Review of antibody Fv edits against an LprI domain protein

The target is a lysozyme inhibitor LprI N-terminal domain-containing protein from Alcaligenaceae.

Target sequence: MTPRHRAILAPCLLLLAACGGEDPAPRQARSIADLERQGELPVLDRSEDLGGPDADGNGVRDDIDAWIARQGGAPARQDALRQLARSFRDALLARGDSVAAQEAAWRTTRGVSCVMARSGSSTEGADAVADMRKMSANTQARVLAYLDYSAALDGAILSLPAGDGCDE

Starting Fv, with the heavy chain (HC) and light chain (LC) each numbered sequentially: VH: QVQLVQSGAEVKKPGASVKVSCKASGYTFTHNNINWVRQAPRQGLEWMGMINPNSGNTRYAQKFKDRVTMTRDTSTSTVYMELSSLRSEDTAVYYCARGELIRFNLILLYWGQGTLVTVSS VL: DIVMTQTPLSLSVTPGQPASISCRSSESLLSFFGENLLYWYLHKPGQPPQLLIYLVSDRFSGVPDRFSGSGSGTDFTLKISRVEAEDVGVYYCMQGVKFPKTFGGGTKVEIK

The predicted pose of the binder on its target:
């Protein structure tokens, strides 16, 4: 689904990348499909099921769990990433349900804090959070669910987590 | 290549209904929501709603909720927008637009050519 | 609904001169994803709207670098460093953070 890449970019992108001193071709928002094709993401679930496959029942979509395993690192950081993944899945499933959305938002603030606390730098933590959002909201249905979730939080006040926010 | 081809212009009387079609090609029809946006003469763009072609689920702007119906036919890769109880202020060009997922954002990237609907007595 | 207010309503620009268009939203456009969901479209007569800028500042493929976007929260700007004849049309900002999606009232850019 990237006709502009095939028709427009193949020869000109290489020429633009050779211009030196400027950004190589303007940084385009790389689609999730682009990232999968480039090997930066595993092939993600695209079903209409908002929660997606969860074979072991740990609350983490199987493809995201595979990505977490690929990240390596300390077991405590992998646990933080799984905690965050569960909170993003909860947000999708809440959709416009205000009570469920506030619960998911609270778990998300904790998960973000935990990932930040267990990452080697604030940049590494923020990048991991951003990558998790990217994978969690990888279909139009999932993006719409996140937008409904965000709208359901309008006016909600969320407390900062005590401590580092980690469940374990 | 993604294409959205809409039905032709329509002239209607107040109180009538209009049904505009939007035929999609060049991609898997059920993978992207189709949005409807209109522009009345000398006015801006106005989002009306959207349909998920896979499930048939719709979401409508509150302004149109009681008068608009969006449907699809997966066998012909076509979505329809029907607007009832037409009034002169419904005179507009009606566009279908495919939602595109880029960095967690639903962007209206591919648009149909537009369908002029004129409502006059 | 989020109200999007554009100024000015119209611009008459000498070719090669800059143009600046303001878009202000009634609510923050910052999404749960940490990005401002603000887009710019150009609507030329007889054509469907075309995407210029997404996520405030990212140019869509093929859009010339004389177009730039900036802003955050509730205040956003589209700039054209040197207006050309092909830039004539009506420019719209749009927000995607809440439904219904809403557009600004438009800014007509003309050559004088």
């Amino acid at each position: 689904m990237t006709p502009r890449h095939r028709a427009i970019l193949a020869p000109c992108l290489l020429l633009l990348a050779a211009c030196g001193g400027e950004d190589p071709a303007p940084r385009q928002a790389r689609s999730i499909a682009d990232l999968e094709r480039q090997g930066e993401l595993p092939v993600l679930d695209r079903s209409e099921d908002l929660g997606g496959p969860d074979a072991d029942g740990n609350g983490v979509r199987d493809d995201i769990d595979a990505w977490i395993a690929r990240q390596g690192g300390a077991p405590a950081r992998q646990d933080a990433l799984r905690q965050l993944a569960r909170s993003f899945r909860d947000a999708l499933l809440a959709r416009g349900d205000s009570v469920a959305a506030q619960e998911a938002a609270w778990r998300t603030t904790r998960g973000v804090s935990c990932v930040m606390a267990r990452s080697g730098s604030s940049t590494e933590g923020a990048d991991a959070v951003a990558d998790m959002r990217k994978m969690s909201a990888n279909t139009q249905a999932r993006v719409l669910a996140y937008l409904d979730y965000s709208a359901a939080l309008d006016g909600a006040i969320l407390s900062l987590p005590a401590g580092d926010g980690c469940d374990e | 290549q993604v294409q959205l081809v809409q039905s032709g212009a329509e002239v209607k009387k107040p109180g009538a209904s209009v049904k505009v079609s939007c035929k999609a090609s060049g991609y898997t029809f059920t993978h992207n929501n189709i949005n409807w946006v209109r522009q009345a003469p000398r006015q801006g763009l106005e989002w009306m709603g959207m349909i998920n072609p896979n499930s048939g689920n719709t979401r409508y702007a509150q302004k149109f909720k009681d008068r608009v119906t969006m449907t699809r036919d997966t066998s012909t890769s076509t979505v329809y927008m029907e607007l009832s109880s037409l009034r002169s202020e419904d005179t507009a060009v009606y566009y279908c637009a495919r939602g595109e997922l880029i960095r967690f954002n639903l962007i209206l990237l591919y648009w149909g050519q537009g369908t002029l609907v004129t409502v006059s007595s | 609904d989020i109200v999007m207010t554009q100024t000015p309503l119209s611009l008459s620009v000498t070719p090669g001169q800059p143009a600046s268009i303001s878009c202000r939203s009634s609510e923050s456009l910052l999404s749960f994803f940490g990005e401002n969901l603000l887009y710019w479209y150009l609507h030329k007569p007889g054509q469907p709207p075309q995407l210029l800028i997404y996520l405030v500042s990212d140019r869509f493929s093929g859009v010339p670098d004389r177009f730039s976007g900036s802003g955050s929260g509730t205040d956003f700007t589209l700039k054209i460093s040197r207006v050309e004849a092909e830039d004539v049309g009506v420019y719209y900002c749009m927000q995607g953070v809440k439904f219904p999606k809403t557009f600004g009232g438009g800014t007509k850019v003309e050559i004088k």

Every structure and every effect on binding here is a computational judgment from a structure prediction model, not a measurement.

The first candidate, HC L106F in CDR-H3, scores below the starting design. The leucine rests against Q140, V143 and L144 on a target helix, and with phenylalanine the Fv cannot be placed reliably. Both side chains are hydrophobic, so the difficulty is probably the size or shape of the ring. The starting design remains the current lead.

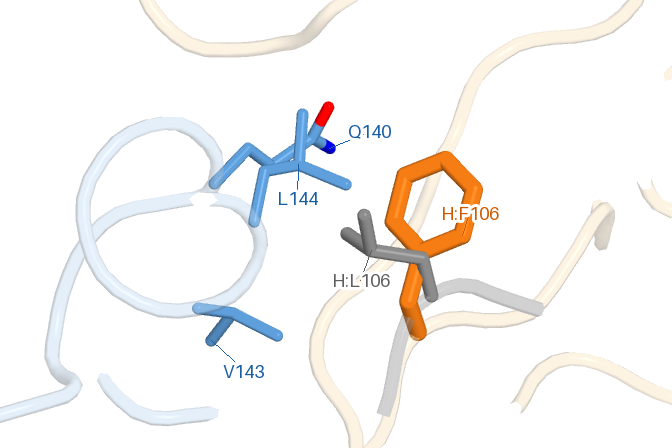
HC L106F beside target Q140, V143 and L144, with the old side chain in gray, the new one in orange and target residues in blue. These views use one predicted model apiece and draw its polar contacts as dashes; the text follows the consensus of the predictions, so the two can differ.

With HC G99L, also in CDR-H3, predicted binding is much stronger. Glycine offers target Q140 only a backbone hydrogen bond. Leucine keeps that bond and lays a side chain against Q140, plausibly filling empty space. Elsewhere, LC K98 gains contact with target A151, while HC N54 loses its packing against target E48 and LC F33 leaves target R133. This candidate becomes the current lead.

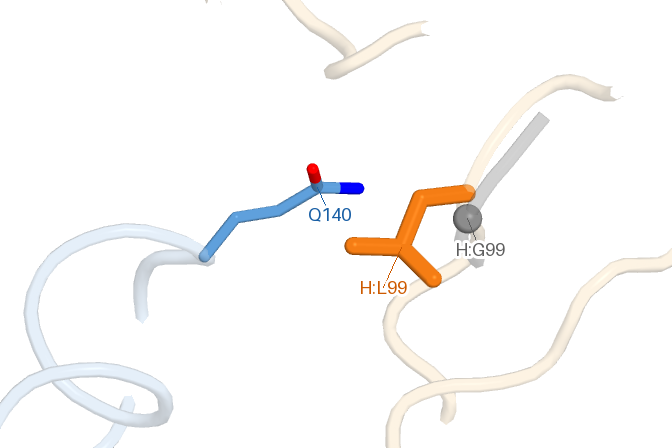
HC G99L beside target Q140.

HC L99N + LC D58Q is predicted to be damaging and is set aside. The asparagine only grazes target Q140, without the leucine's packing or backbone hydrogen bond. The Fv moves, and HC N54 loses its hydrogen bond to target E48. LC position 58, in CDR-L2, has no stable contact before or after, so the HC edit is the likelier cause, though it is not tested alone.

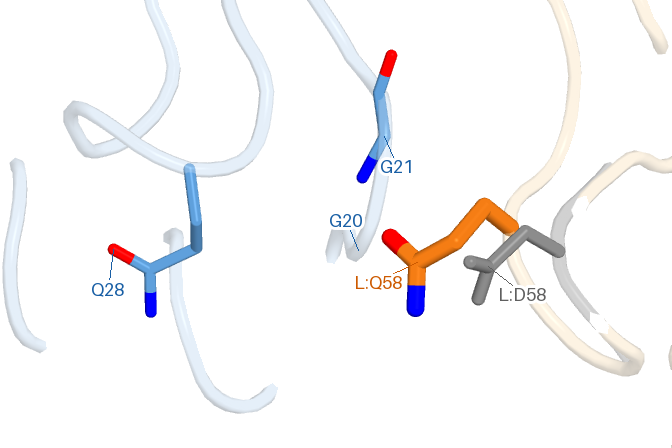
LC D58Q with target G20, G21 and Q28.

HC L101F, in CDR-H3, scores below the current lead. Leucine fits among target I32, T139 and V143. Phenylalanine still reaches I32 and V143, but exchanges T139 for N138 as the Fv changes position. The ring may be too bulky to occupy this site without displacing its surroundings.

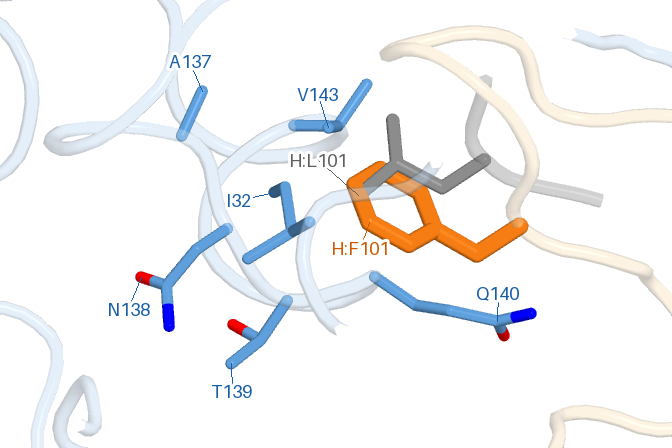
HC L101F among target I32, N138, T139 and V143.

HC L106Q + LC L55S is predicted to be strongly deleterious. No dependable model of the complex emerges. Glutamine puts a polar amide where HC L106 meets target Q140, V143 and L144, a likely mismatch for a mostly nonpolar patch. LC L55, in CDR-L2, has no consistent target contact in the current lead, but this pair cannot show whether the serine also does harm.

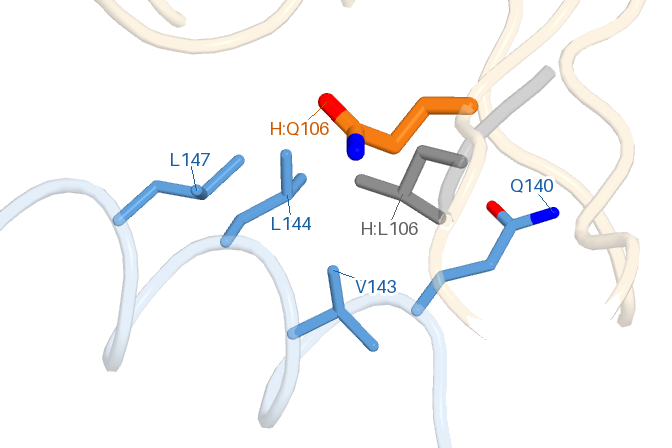
HC L106Q with target Q140, V143, L144 and L147.

For HC N32I + HC I102R, predicted binding is much weaker. In the current lead, HC N32 in CDR-H1 only brushes target Q140, and HC I102 in CDR-H3 lies against target A29. The edited Fv has no trustworthy placement. A long, charged arginine may be unwelcome near a target loop that already carries R27 and R30, but either edit could be responsible.

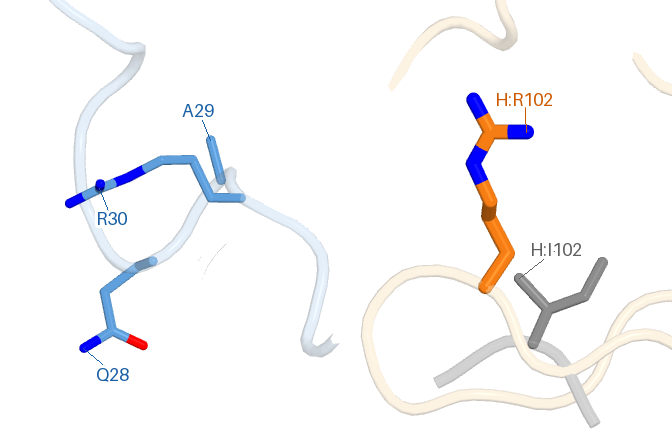
HC I102R beside target Q28, A29 and R30.

HC I102V + LC F32V is predicted to be neutral. The shorter HC residue lets go of target A29. In CDR-L1, the phenylalanine's contacts with target F88, Y146 and Y149 give way to valine against Y146 and S150. The Fv shifts, LC F33 regains target R133, and HC N54 loses its hydrogen bond to target E48. Gains and losses seem to balance, and neither edit is kept.

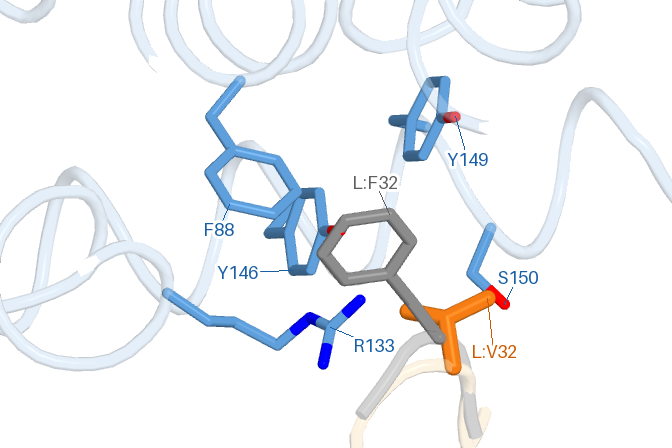
LC F32V with target F88, Y146, Y149 and S150.

HC L101W scores far below the current lead. The leucine's place among target I32, T139 and V143 now has to hold an indole, and the complex can no longer be modelled with confidence. Together with the milder loss for phenylalanine, this suggests a site with limited room, where the penalty grows with ring size.

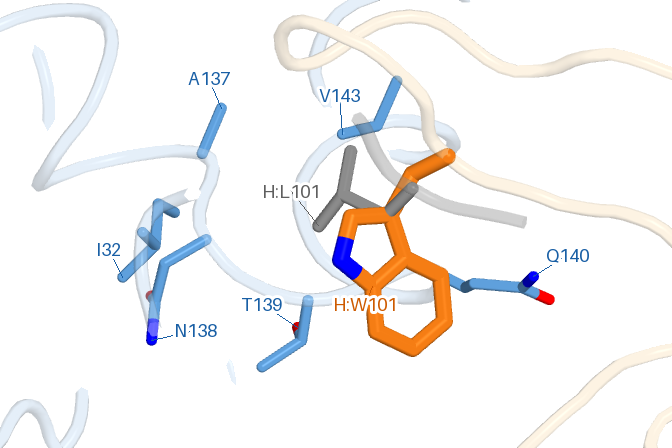
HC L101W among target I32, T139, Q140 and V143.

LC Y54H, a framework edit next to CDR-L2, is predicted to be tolerated, with no clear gain or loss. In the current lead the tyrosine makes only glancing contact with target A29, and histidine makes none that persists. There appears to be little to lose here, and the tyrosine stays.

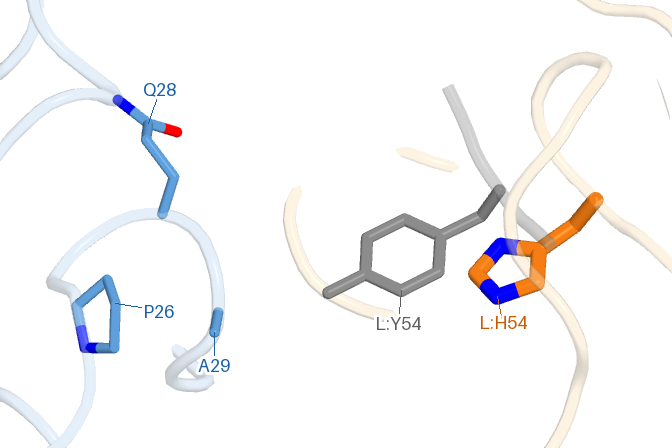
LC Y54H near target P26, Q28 and A29.

HC L106Q on its own is predicted to be severely damaging. As in the earlier pair, the Fv finds no reliable position, so LC L55S is not needed for a loss of this size. With both glutamine and phenylalanine disfavored, the patch formed by target Q140, V143 and L144 seems to need a side chain that is nonpolar and also close to leucine in shape.

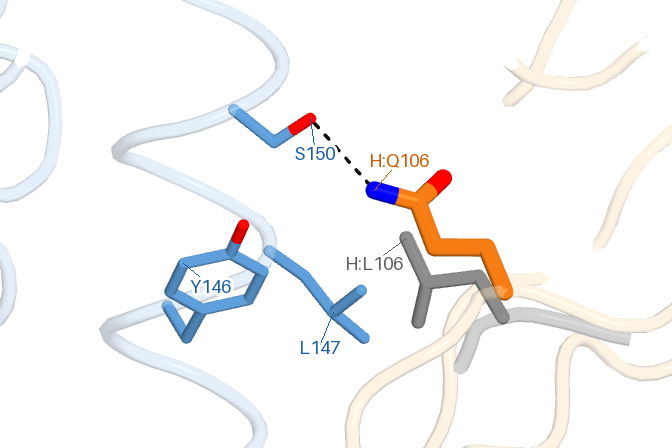
HC L106Q, with the old binder laid onto the new pose, near target Y146, L147 and S150.

With LC F32S, predicted binding is weaker. Serine gives up the ring's packing against target F88, Y146 and Y149 and makes a backbone hydrogen bond to target S150, while LC F33 picks up target R133. These gains apparently do not repay the lost nonpolar contact. Valine, tolerated here as part of a pair, still touches target Y146, so hydrophobic character may matter more than aromaticity.

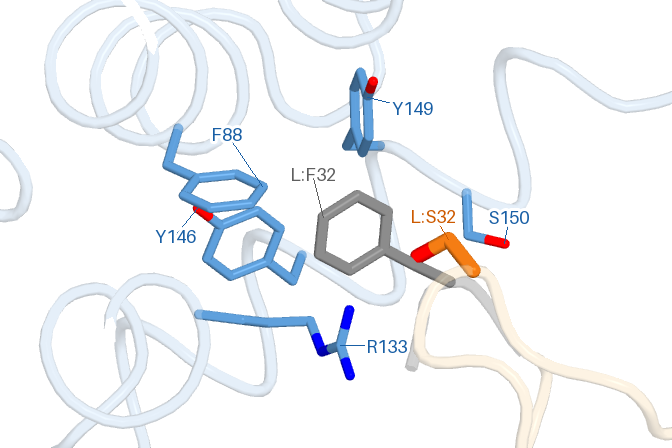
LC F32S with target F88, Y146, Y149 and S150.

HC H31S + LC F33I is predicted to be advantageous. In CDR-H1, serine drops the histidine's faint contact with target Q140. In CDR-L1, isoleucine leaves the site that LC F33 holds on target A137, V143 and Y146, and only skims R133. The neighboring LC F32 moves off target F88 and Y149 and onto A137, V143 and L147. That ring may fit the vacated site better, although neither edit can be credited separately. Both are carried into the current lead.

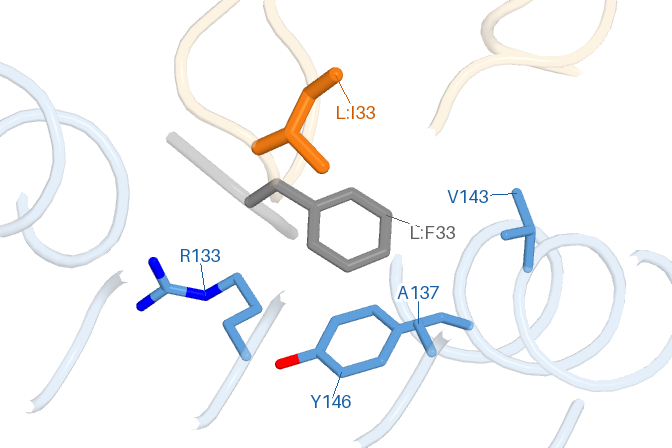
LC F33I with target R133, A137, V143 and Y146.

HC R103D, in CDR-H3, scores above the current lead and replaces it. The arginine has no lasting contact with the target. Aspartate settles against target A29 and R30, forming a salt bridge with R30 and hydrogen bonds to its backbone, including a main-chain pairing. HC I102 also gains target S31, and HC L101 gains packing against target V143. Reversing the charge probably turns repulsion from this arginine-rich target loop into attraction.

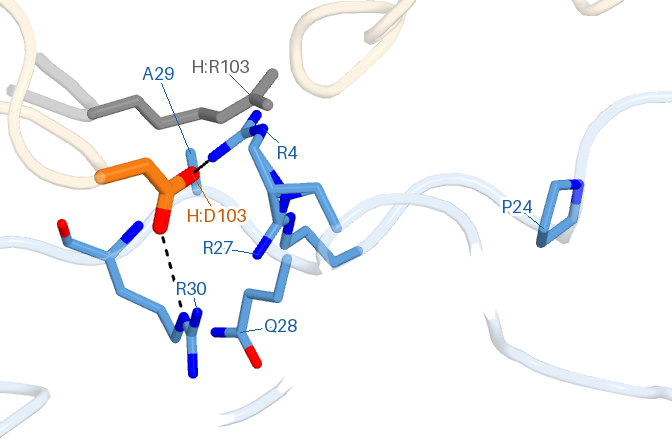
HC R103D beside target R27, Q28, A29 and R30.

HC F104D, at the adjacent CDR-H3 position, is predicted to be deleterious. The phenylalanine nestles against target I32, L35, L41 and K134. Aspartate retains only K134, with which it forms a salt bridge. The Fv moves, separating HC L101 from target I32 and HC I102 from target R30 and S31, while LC F32 gains target S150. The new charge pair seems a poor trade for covering a hydrophobic cluster, and the edit is dropped.

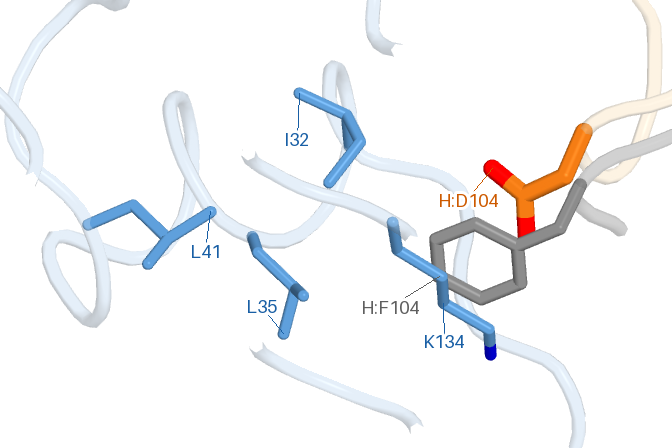
HC F104D with target I32, L35, L41 and K134.

Predicted binding is weaker for HC L101T. Threonine keeps target V143 and both touches and hydrogen bonds to Q140, but loses I32 and T139. In the altered pose, HC F104 gains target R133, A137 and Y146, while HC I102 loses target R30 and S31 and HC D103 loses target A29. Leucine now outscores larger and smaller replacements alike, perhaps because it spans target I32 and V143 without crowding them.

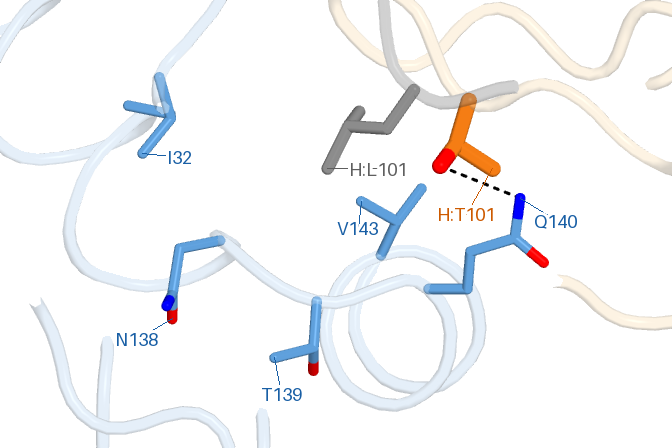
HC L101T among target I32, T139, Q140 and V143.

LC D58G scores about level with the current lead and is not adopted. The aspartate lies at the fringe of target H5 and R27, and glycine remains just within reach of R27. LC Y54 gains target R27, HC D103 loses its packing with target A29 and a hydrogen bond to the R30 backbone, and LC F32 loses target L147. The contacts do not explain why those losses cost so little.

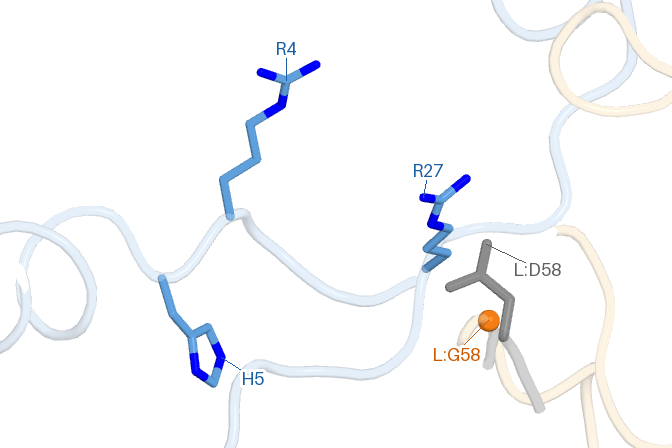
LC D58G near target R4, H5 and R27.

HC N33H, in CDR-H1, is predicted to be neutral. Histidine preserves the backbone hydrogen bond to target Q140, adds further hydrogen bonding to that residue and reaches target L144. The extra contacts bring no clear benefit, possibly because burying a larger polar group has its own cost. The asparagine is retained.

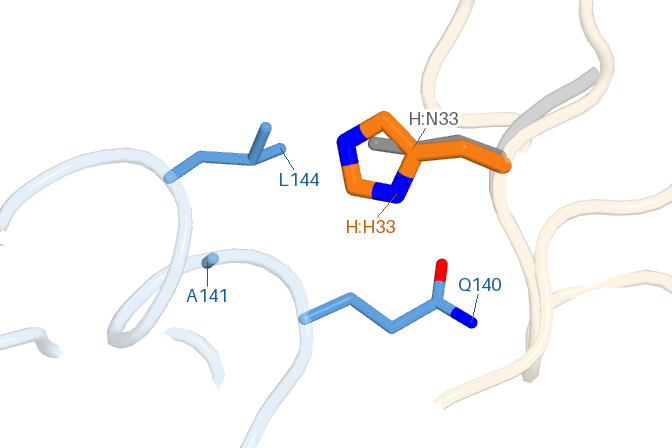
HC N33H beside target Q140, A141 and L144.

The best design overall is HC H31S + HC G99L + HC R103D + LC F33I, with a confidently modelled interface and much stronger predicted binding than the starting Fv.

Its sequence: VH: QVQLVQSGAEVKKPGASVKVSCKASGYTFTSNNINWVRQAPRQGLEWMGMINPNSGNTRYAQKFKDRVTMTRDTSTSTVYMELSSLRSEDTAVYYCARLELIDFNLILLYWGQGTLVTVSS VL: DIVMTQTPLSLSVTPGQPASISCRSSESLLSFIGENLLYWYLHKPGQPPQLLIYLVSDRFSGVPDRFSGSGSGTDFTLKISRVEAEDVGVYYCMQGVKFPKTFGGGTKVEIK

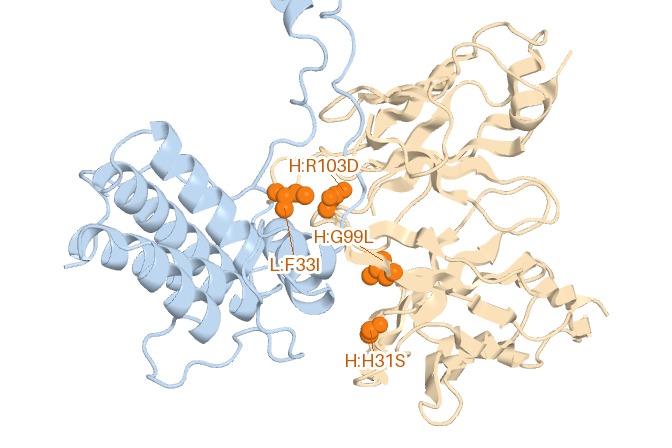
The whole final complex, with the target in pale blue, the binder in pale orange and side chains that differ from the start as orange spheres.

Against this target, the predictions favor a largely hydrophobic CDR-H3 with closely matched side-chain sizes. Leucine is preferred at HC 99 against target Q140, at HC 101 among target I32, T139 and V143, and at HC 106 against target Q140, V143 and L144. HC 104 favors a large nonpolar group over target I32, L35 and L41, whereas HC 103 favors an acid facing target R30. In CDR-L1, a hydrophobic residue at LC 32 covers target Y146 and its surroundings.

Around this core, the model has HC N33 hydrogen bonding to target Q140, HC N52 and HC N54 to target E48, and HC M50 and LC F99 resting on target L144. Salt bridges join HC R59 to target D148 and LC K98 to target D154. Apart from HC N33, these supporting residues are never edited, so their importance is inferred from the structure alone.

The predictions argue against aromatic rings or polar replacements at HC 101 and HC 106, glycine at HC 99, arginine at HC 103, and trading the nonpolar packing of HC F104 or LC F32 for a polar contact. Asparagine at HC 99 and arginine at HC 102 are also suspect, though each appears only in a pair. Single edits at the peripheral LC 54 and LC 58 make little predicted difference.